# Design review: a minibinder for a bacterial DUF2442 domain-containing protein

Target sequence: MIDVEVTDDELIVGLADGRVISAPLLWFPRLSYGTVAERNNFVIQRTSIHWPDLDEDIGVETLLLGRGLGERPESFQRWLEQRNKIYA

Starting binder: RRLRYYIRDRKNGITFYLVFEYDIDDENYYRLYLIIKDDKNGKKEEYYFYSKKELSPEEKLKFDKSFYLYVKSL

Modelled complex:
Amino acid sequence: MIDVEVTDDELIVGLADGRVISAPLLWFPRLSYGTVAERNNFVIQRTSIHWPDLDEDIGVETLLLGRGLGERPESFQRWLEQRNKIYA
Amino acid sequence: RRLRYYIRDRKNGITFYLVFEYDIDDENYYRLYLIIKDDKNGKKEEYYFYSKKELSPEEKLKFDKSFYLYVKSL
Repeated sequence: MIDVEVTDDELIVGLADGRVISAPLLWFPRLSYGTVAERNNFVIQRTSIHWPDLDEDIGVETLLLGRGLGERPESFQRWLEQRNKIYA
Repeated sequence: RRLRYYIRDRKNGITFYLVFEYDIDDENYYRLYLIIKDDKNGKKEEYYFYSKKELSPEEKLKFDKSFYLYVKSL
């Protein structure tokens, strides 16, 4: 994994073998709720991408399978509540 | 409305799109379909995966074969 771009609508990832994957941002609720700055603050790892401001990790394998993270609504709601406390 | 997932395979010259299409005003309308594009000549094949509109048996079979084979090859 060598390139990452987050737009308002898509997560776009370039792989070292020349493939490019784009997935709808709506598949990743934490990215969708994050600010532009938070979305752009990512760390490229060997097999994943980490967003420290959102505590989010998205694996290359997940993107290649063509589906979202499958985060449970309760898990996302807890994350959202903690986020709201920090900004309150 | 259209949500789009794609994988562009530059080595083989093929772009694979998975498209989710829905109508905000009609909860009974949505489609999930696959487009396989040959980047060399621009030809496209479309296959429906799921739809509120019923797919013919031929369309279902064609989609199952093409989708699984291509995704597995990635």

All structures and binding outcomes here are computational predictions, and none has been measured.

## The binder's first strand

The first mutant makes four edits in the binder's first strand: R4K, Y5F, I7L and R8Q. The starting design has no reliable placement on the target, so the old residues have no assignable contacts. Against the parent sequence, meaning the best design so far, the computed outcome is negative for binding. The mutant is also unplaced, leaving the loss unexplained.

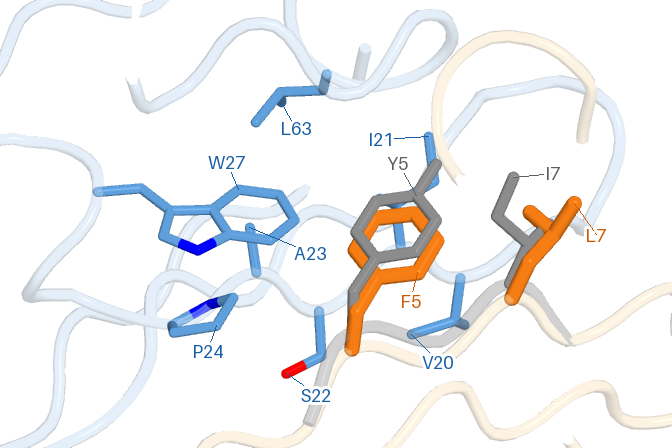
Y5F and I7L are shown near target Ile21, Ala23 and Trp27, with old side chains gray, new ones orange and target residues blue. Throughout, dashed lines are the polar contacts of just the one model drawn; the text counts only contacts that most of the models share.

Y6F removes a hydroxyl from the same strand, and I7L moves a side-chain branch. Binding-wise, this mutant is predicted to be impaired. No dependable complex emerges to say why.

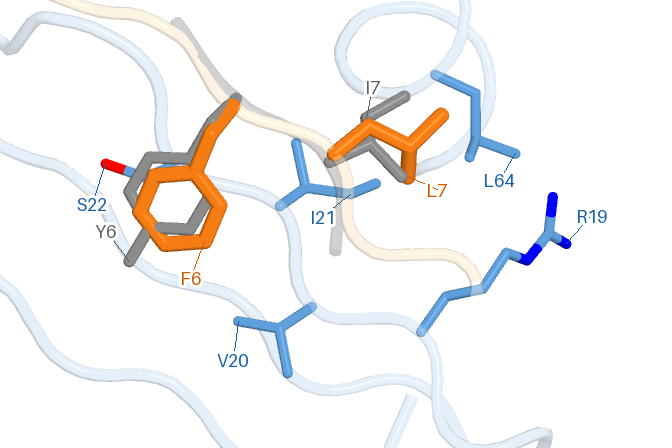
Y6F and I7L appear beside target Arg19 through Ser22.

Consider R10M in the first strand, L18I in the second and L74K at the binder's tail. Relative to the parent sequence, predicted affinity is about the same. Docking remains uncertain, and the edits are not kept.

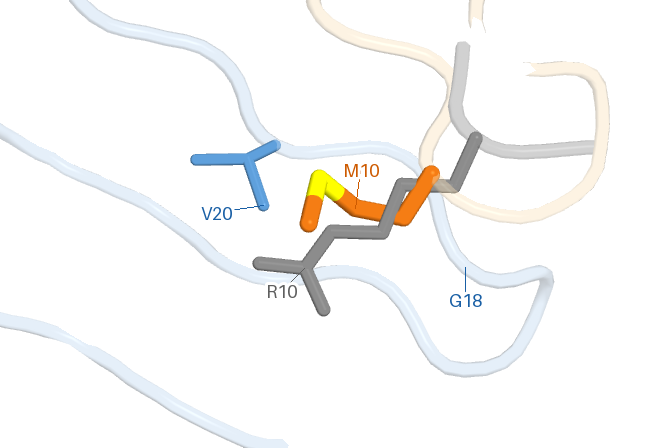
R10M is shown with target Gly18 and Val20.

R4S and Y6I shrink two first-strand side chains, while L74Y makes the tail aromatic. Together they leave the binder's modelled hold looser, still with no trustworthy contacts to interpret.

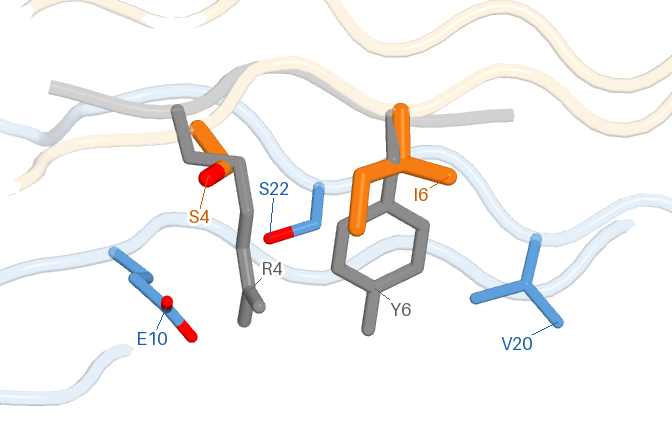
Y6I and R4S appear with target Glu10, Val20 and Ser22.

Y5E and R10L make the first strand less positive. The computed binding call is a loss. Without a settled position, charge cannot be blamed, and the starting design remains the parent sequence.

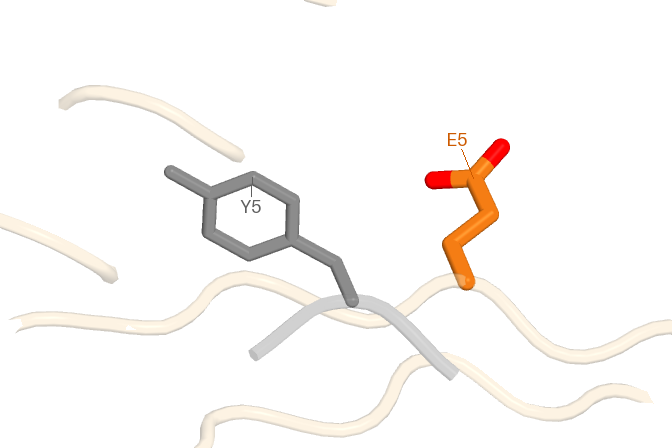
Y5E is shown with the old binder laid onto the new pose and no target residue close enough to draw.

## The first strand and the binder's helix

Y5M is paired with D64E in the binder's helix, and neither old residue has a known partner. With the parent sequence as the baseline, the pair greatly raises predicted affinity, and both edits carry forward. A defined complex appears: binder Met5 rests against target Ala23 and Trp27, and binder Glu64 against target Leu64. Flexible methionine may suit that nonpolar patch, and glutamate's extra methylene may help it reach the leucine, but the effects cannot be separated.

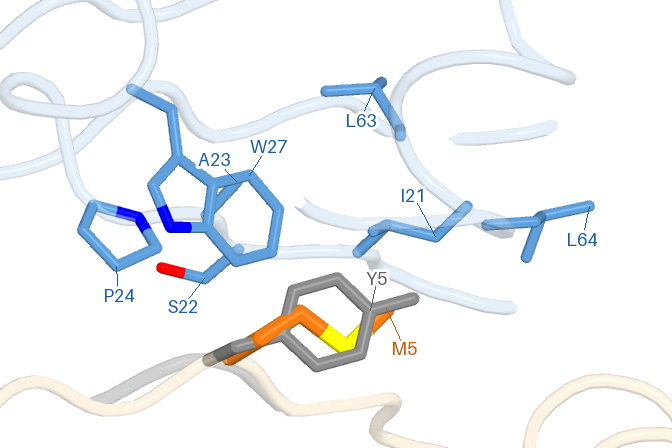
Y5M is shown among target Ala23, Trp27 and Leu64.

The next mutant combines R8N, Y22F, K60P and E64R. Binder Arg8 hydrogen-bonds backbone to backbone with target Val20, and second-strand Tyr22 lies against target Trp27 and Arg67. In the binder's helix, Lys60 grazes target Leu64 through Gly66, and Glu64 meets target Leu64. The computed result is strongly negative for binding. The defined complex disappears, possibly because proline disrupts the helix, though any of the edits could contribute.

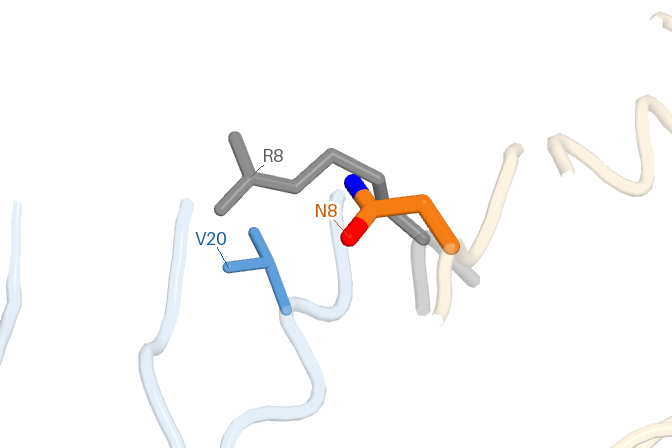
R8N is shown by target Val20, with the mutant laid onto the earlier pose.

D9M replaces a strand aspartate lying against target Arg19. It comes with two helix edits: P57D, where proline brushes target Leu65, and S66N, where serine has no lasting partner. Predicted binding is improved, and this mutant becomes the parent sequence. Binder Met9 still meets target Arg19, perhaps along its hydrocarbon stem, and binder Asp57 settles against target Leu65. Binder Tyr68 and Lys72 now reach target Asp17, while binder Leu61 leaves target Leu64, so a shifted helix may account for some of the gain.

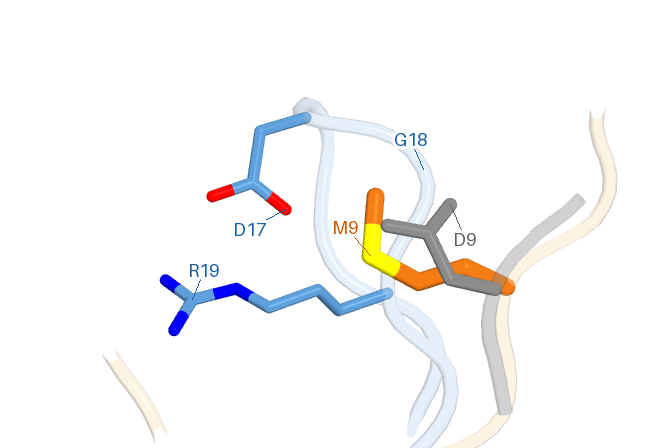
D9M appears with target Asp17, Gly18 and Arg19.

## The target's strand and the loop before it

Consider Y6F, R8E, E64L and Y68G. Binder Tyr6 and Arg8 pair through their backbones with target Ser22 and Val20, respectively. Binder Glu64 touches target Leu64, and binder Tyr68 covers target Asp17 and Arg19. Expected affinity is sharply lowered, and the binder can no longer be placed reliably. Glycine removes a contacting ring and tends to destabilize helices, making Y68G one plausible cause.

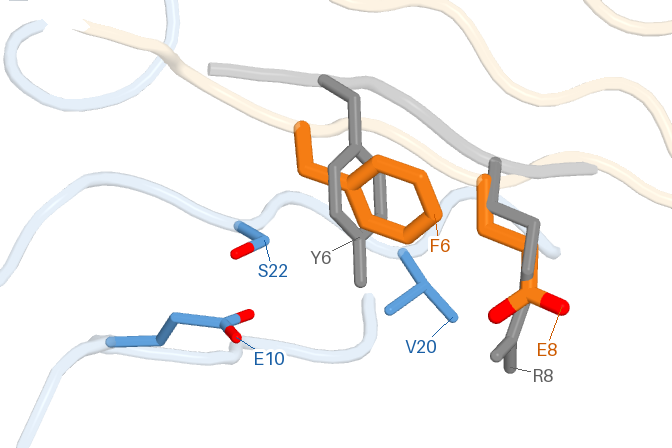
Y6F and R8E are laid onto the earlier pose beside target Glu10, Val20 and Ser22.

R8F alters the residue paired with target Val20, and K72Y replaces a helix lysine that hydrogen-bonds to the backbone of target Asp17. These edits leave the modelled hold far looser. Binder Phe8 retains both pairing and packing, but binder Tyr72 finds no stable contact. The missing lysine bond is the visible suspect, although both edits also remove positive charge.

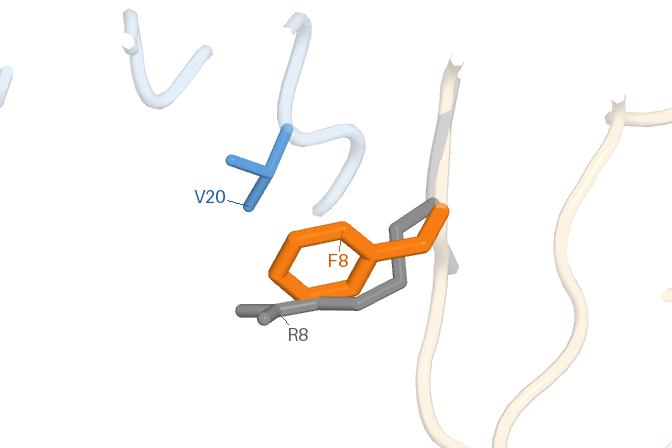
R8F is shown beside target Val20.

## The surface around target Trp27

L3I, M5F, I24V and D57P come together. Binder Leu3 sits on target Pro24 and Leu26, and binder Met5 now touches target Trp27 and Leu64. Binder Ile24, in a loop, skims target Leu26, and binder Asp57 meets target Leu65. The predicted binding call is a gain, and all four edits enter the parent sequence.

Binder Ile3 and Val24 keep the old contacts, while Phe5 nestles among target Ile21, Ala23, Trp27, Leu63, Leu64 and Gly66. The binder's restored Pro57 meets target Arg67. Hydrogen bonds form from binder Tyr6 to target Glu10, and from binder Lys60 to the backbone of target Gly66 instead of Leu65. Better filling of a nonpolar pocket by phenylalanine is a likely reason, though this mutant does not isolate it.

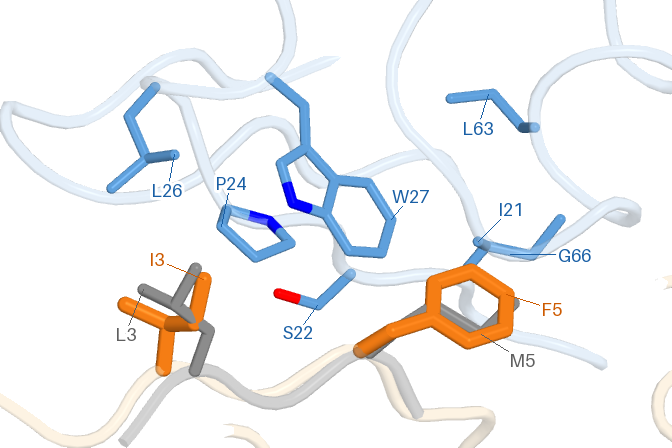
M5F and L3I appear with target Ile21, Pro24, Leu26, Trp27 and Leu63.

I3L and F5W change the residues on target Pro24 and Leu26 and in that pocket, while F20H changes a second-strand residue with no persistent target contact. Against the parent sequence, they lower computed affinity. Binder Trp5 hydrogen-bonds to the backbone of target Leu63 but loses target Ile21 and Leu64. Binder Lys60 releases target Gly66, and a new salt bridge from binder Glu54 to target Arg67 does not rescue the result. The larger ring probably fits less well.

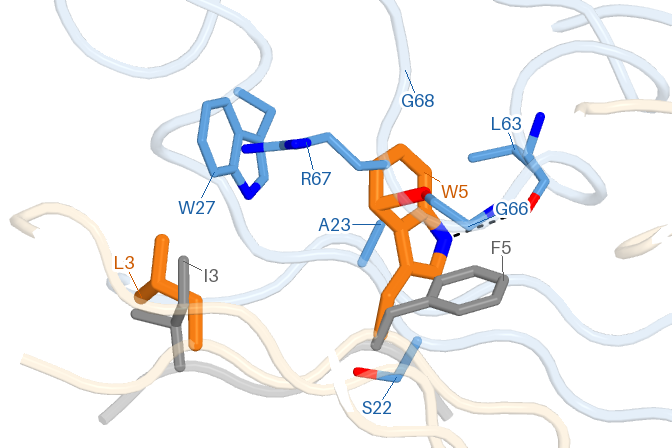
F5W and I3L are shown with target Ala23, Trp27, Leu63 and Gly66.

I3A and F5S cut back the same two first-strand side chains. The computed outcome is heavily negative for binding, with no credible docking left. Small residues presumably cannot cover the nonpolar surface that isoleucine and phenylalanine bury.

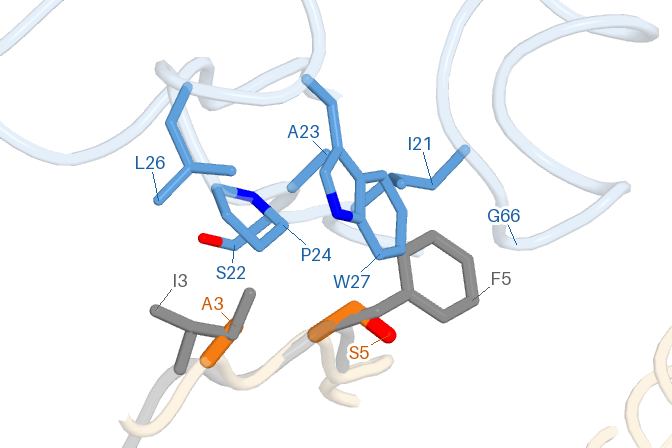
F5S and I3A are laid onto the earlier pose near target Ile21, Pro24, Leu26 and Trp27.

R1Q replaces a terminal arginine that only grazes target Leu26, and Y6L replaces the tyrosine bonded to target Glu10 and Ser22. Binding-wise, the prediction is essentially unchanged, and the parent sequence stays. Binder Gln1 has no regular contact. Binder Leu6 gives up target Glu10 but keeps its backbone pairing and packing with target Ser22, suggesting that the tyrosine's side-chain bond is dispensable.

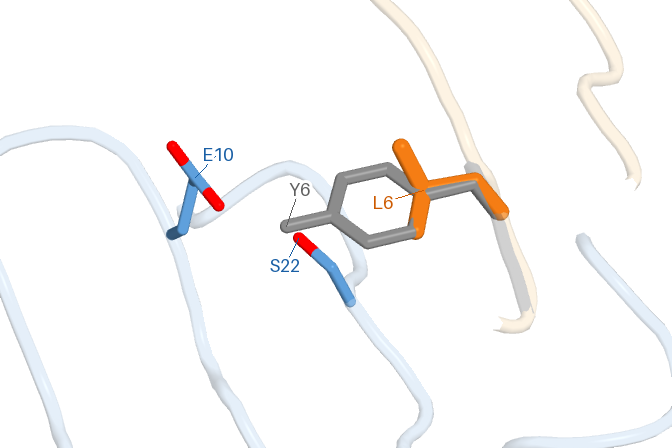
Y6L appears with target Glu10 and Ser22.

Now consider R1Q and I3L, both beside target Leu26, with F5Y in the pocket. Relative to the parent sequence, modelled affinity is lowered. The first two positions keep their contacts, while binder Tyr5 gains a hydrogen bond to the backbone of target Leu63 and loses target Leu64. As with tryptophan, satisfying a polar group may come at the expense of nonpolar packing.

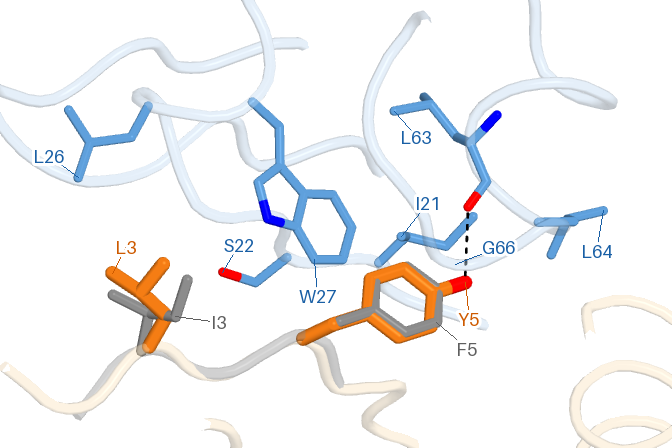
F5Y and I3L are shown with target Leu26, Trp27, Leu63 and Leu64.

## Contacts around target Leu64 and Arg19

L61W and Y68H both lie in the binder's helix, where Leu61 again touches target Leu64 and Tyr68 covers target Asp17 and Arg19. They leave the predicted hold much looser. Binder His68 keeps the same partners, but Trp61 moves to target Leu65, and binder Phe5 also loses target Leu64. Tryptophan's bulk may disturb the pocket, though histidine could share the blame.

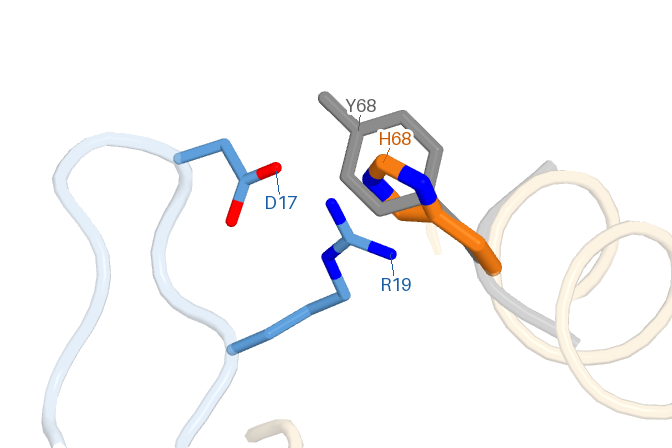
Y68H appears beside target Asp17 and Arg19.

Another mutant carries R4M, F5L, Y22F and E64F. Binder Arg4 lightly contacts target Ser22 through Pro24, and binder Phe5 fills the pocket. Binder Tyr22 and Glu64 meet target Trp27 and Leu64, respectively. The computed call is a large loss. Binder Leu5 reaches only target Ala23, Trp27 and Gly66, while the other edited positions keep their partners. The hydrogen bonds to target Glu10 and Asp17 vanish, as does binder Lys60's packing on target Gly66. An underfilled pocket may be part of the cause.

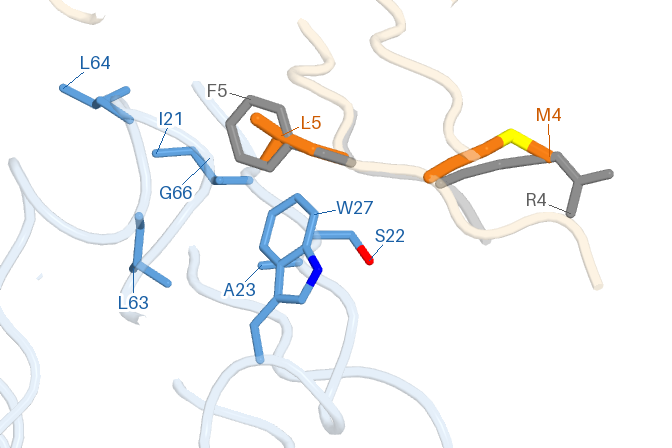
F5L and R4M are shown with target Ile21, Ala23, Trp27 and Gly66.

R4M, I7Q, R8Y and E64M replace residues that, in order, skim target Ser22 through Pro24, lean on target Arg19, pair with target Val20 and touch target Leu64. With the parent sequence as the baseline, they greatly lower expected affinity. Binder Gln7 shifts to target Ile21, and binder Phe5 loses target Leu64, while the other edited positions hold their contacts. A polar amide at the pocket's edge may be unfavorable, but it is not tested alone.

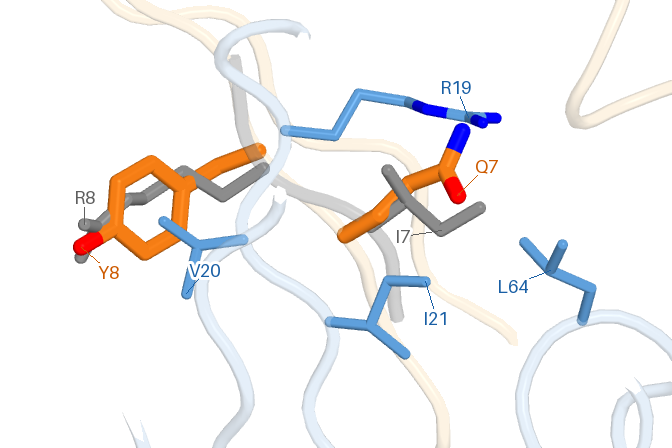
R8Y and I7Q appear with target Arg19, Val20, Ile21 and Leu64.

## The whole interface

The best design overall is the mutant made by L3I, M5F, I24V and D57P, which has a confidently modelled interface and far better predicted binding than the start. Its net edits are L3I, Y5F, D9M, I24V, D64E and S66N.

Final binder: RRIRFYIRMRKNGITFYLVFEYDVDDENYYRLYLIIKDDKNGKKEEYYFYSKKELSPEEKLKFEKNFYLYVKSL

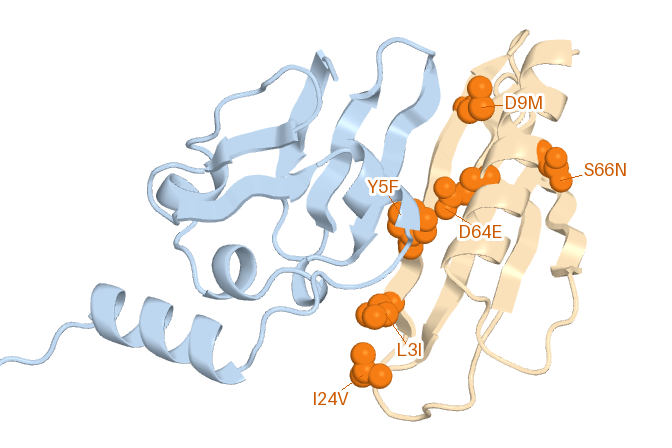
The final complex shows the target in pale blue and the binder in pale orange, with side chains that differ from the start as orange spheres.

The predictions favor a binder strand that pairs with target Ser22 and Val20 through the backbones of positions 6 and 8. Position 6 accepts tyrosine or leucine. Arginine is the safer choice at 8, since every mutant replacing it fares worse, though always alongside other edits. Nonpolar side chains flank this pairing: isoleucine or leucine at 3 for target Pro24 and Leu26, and Ile7 and Met9 for target Arg19.

At binder position 5, the predictions favor phenylalanine in the pocket beside target Trp27, which binder Tyr22 also touches. Mutants with smaller, larger or more polar replacements fall behind. Phenylalanine is not sufficient, however, as the first mutant carries it without docking reliably.

On the binder's helix, the favored arrangement puts Pro57 against target Arg67, Leu61 and Glu64 against target Leu64, and Lys60 and Lys72 within hydrogen-bonding reach of the backbones of target Gly66 and Asp17. With the caution that these edits come in groups, the predictions argue against proline at 60, glycine at 68, bulky aromatics at 61 or 72, and trimming the nonpolar side chains at 3 and 5.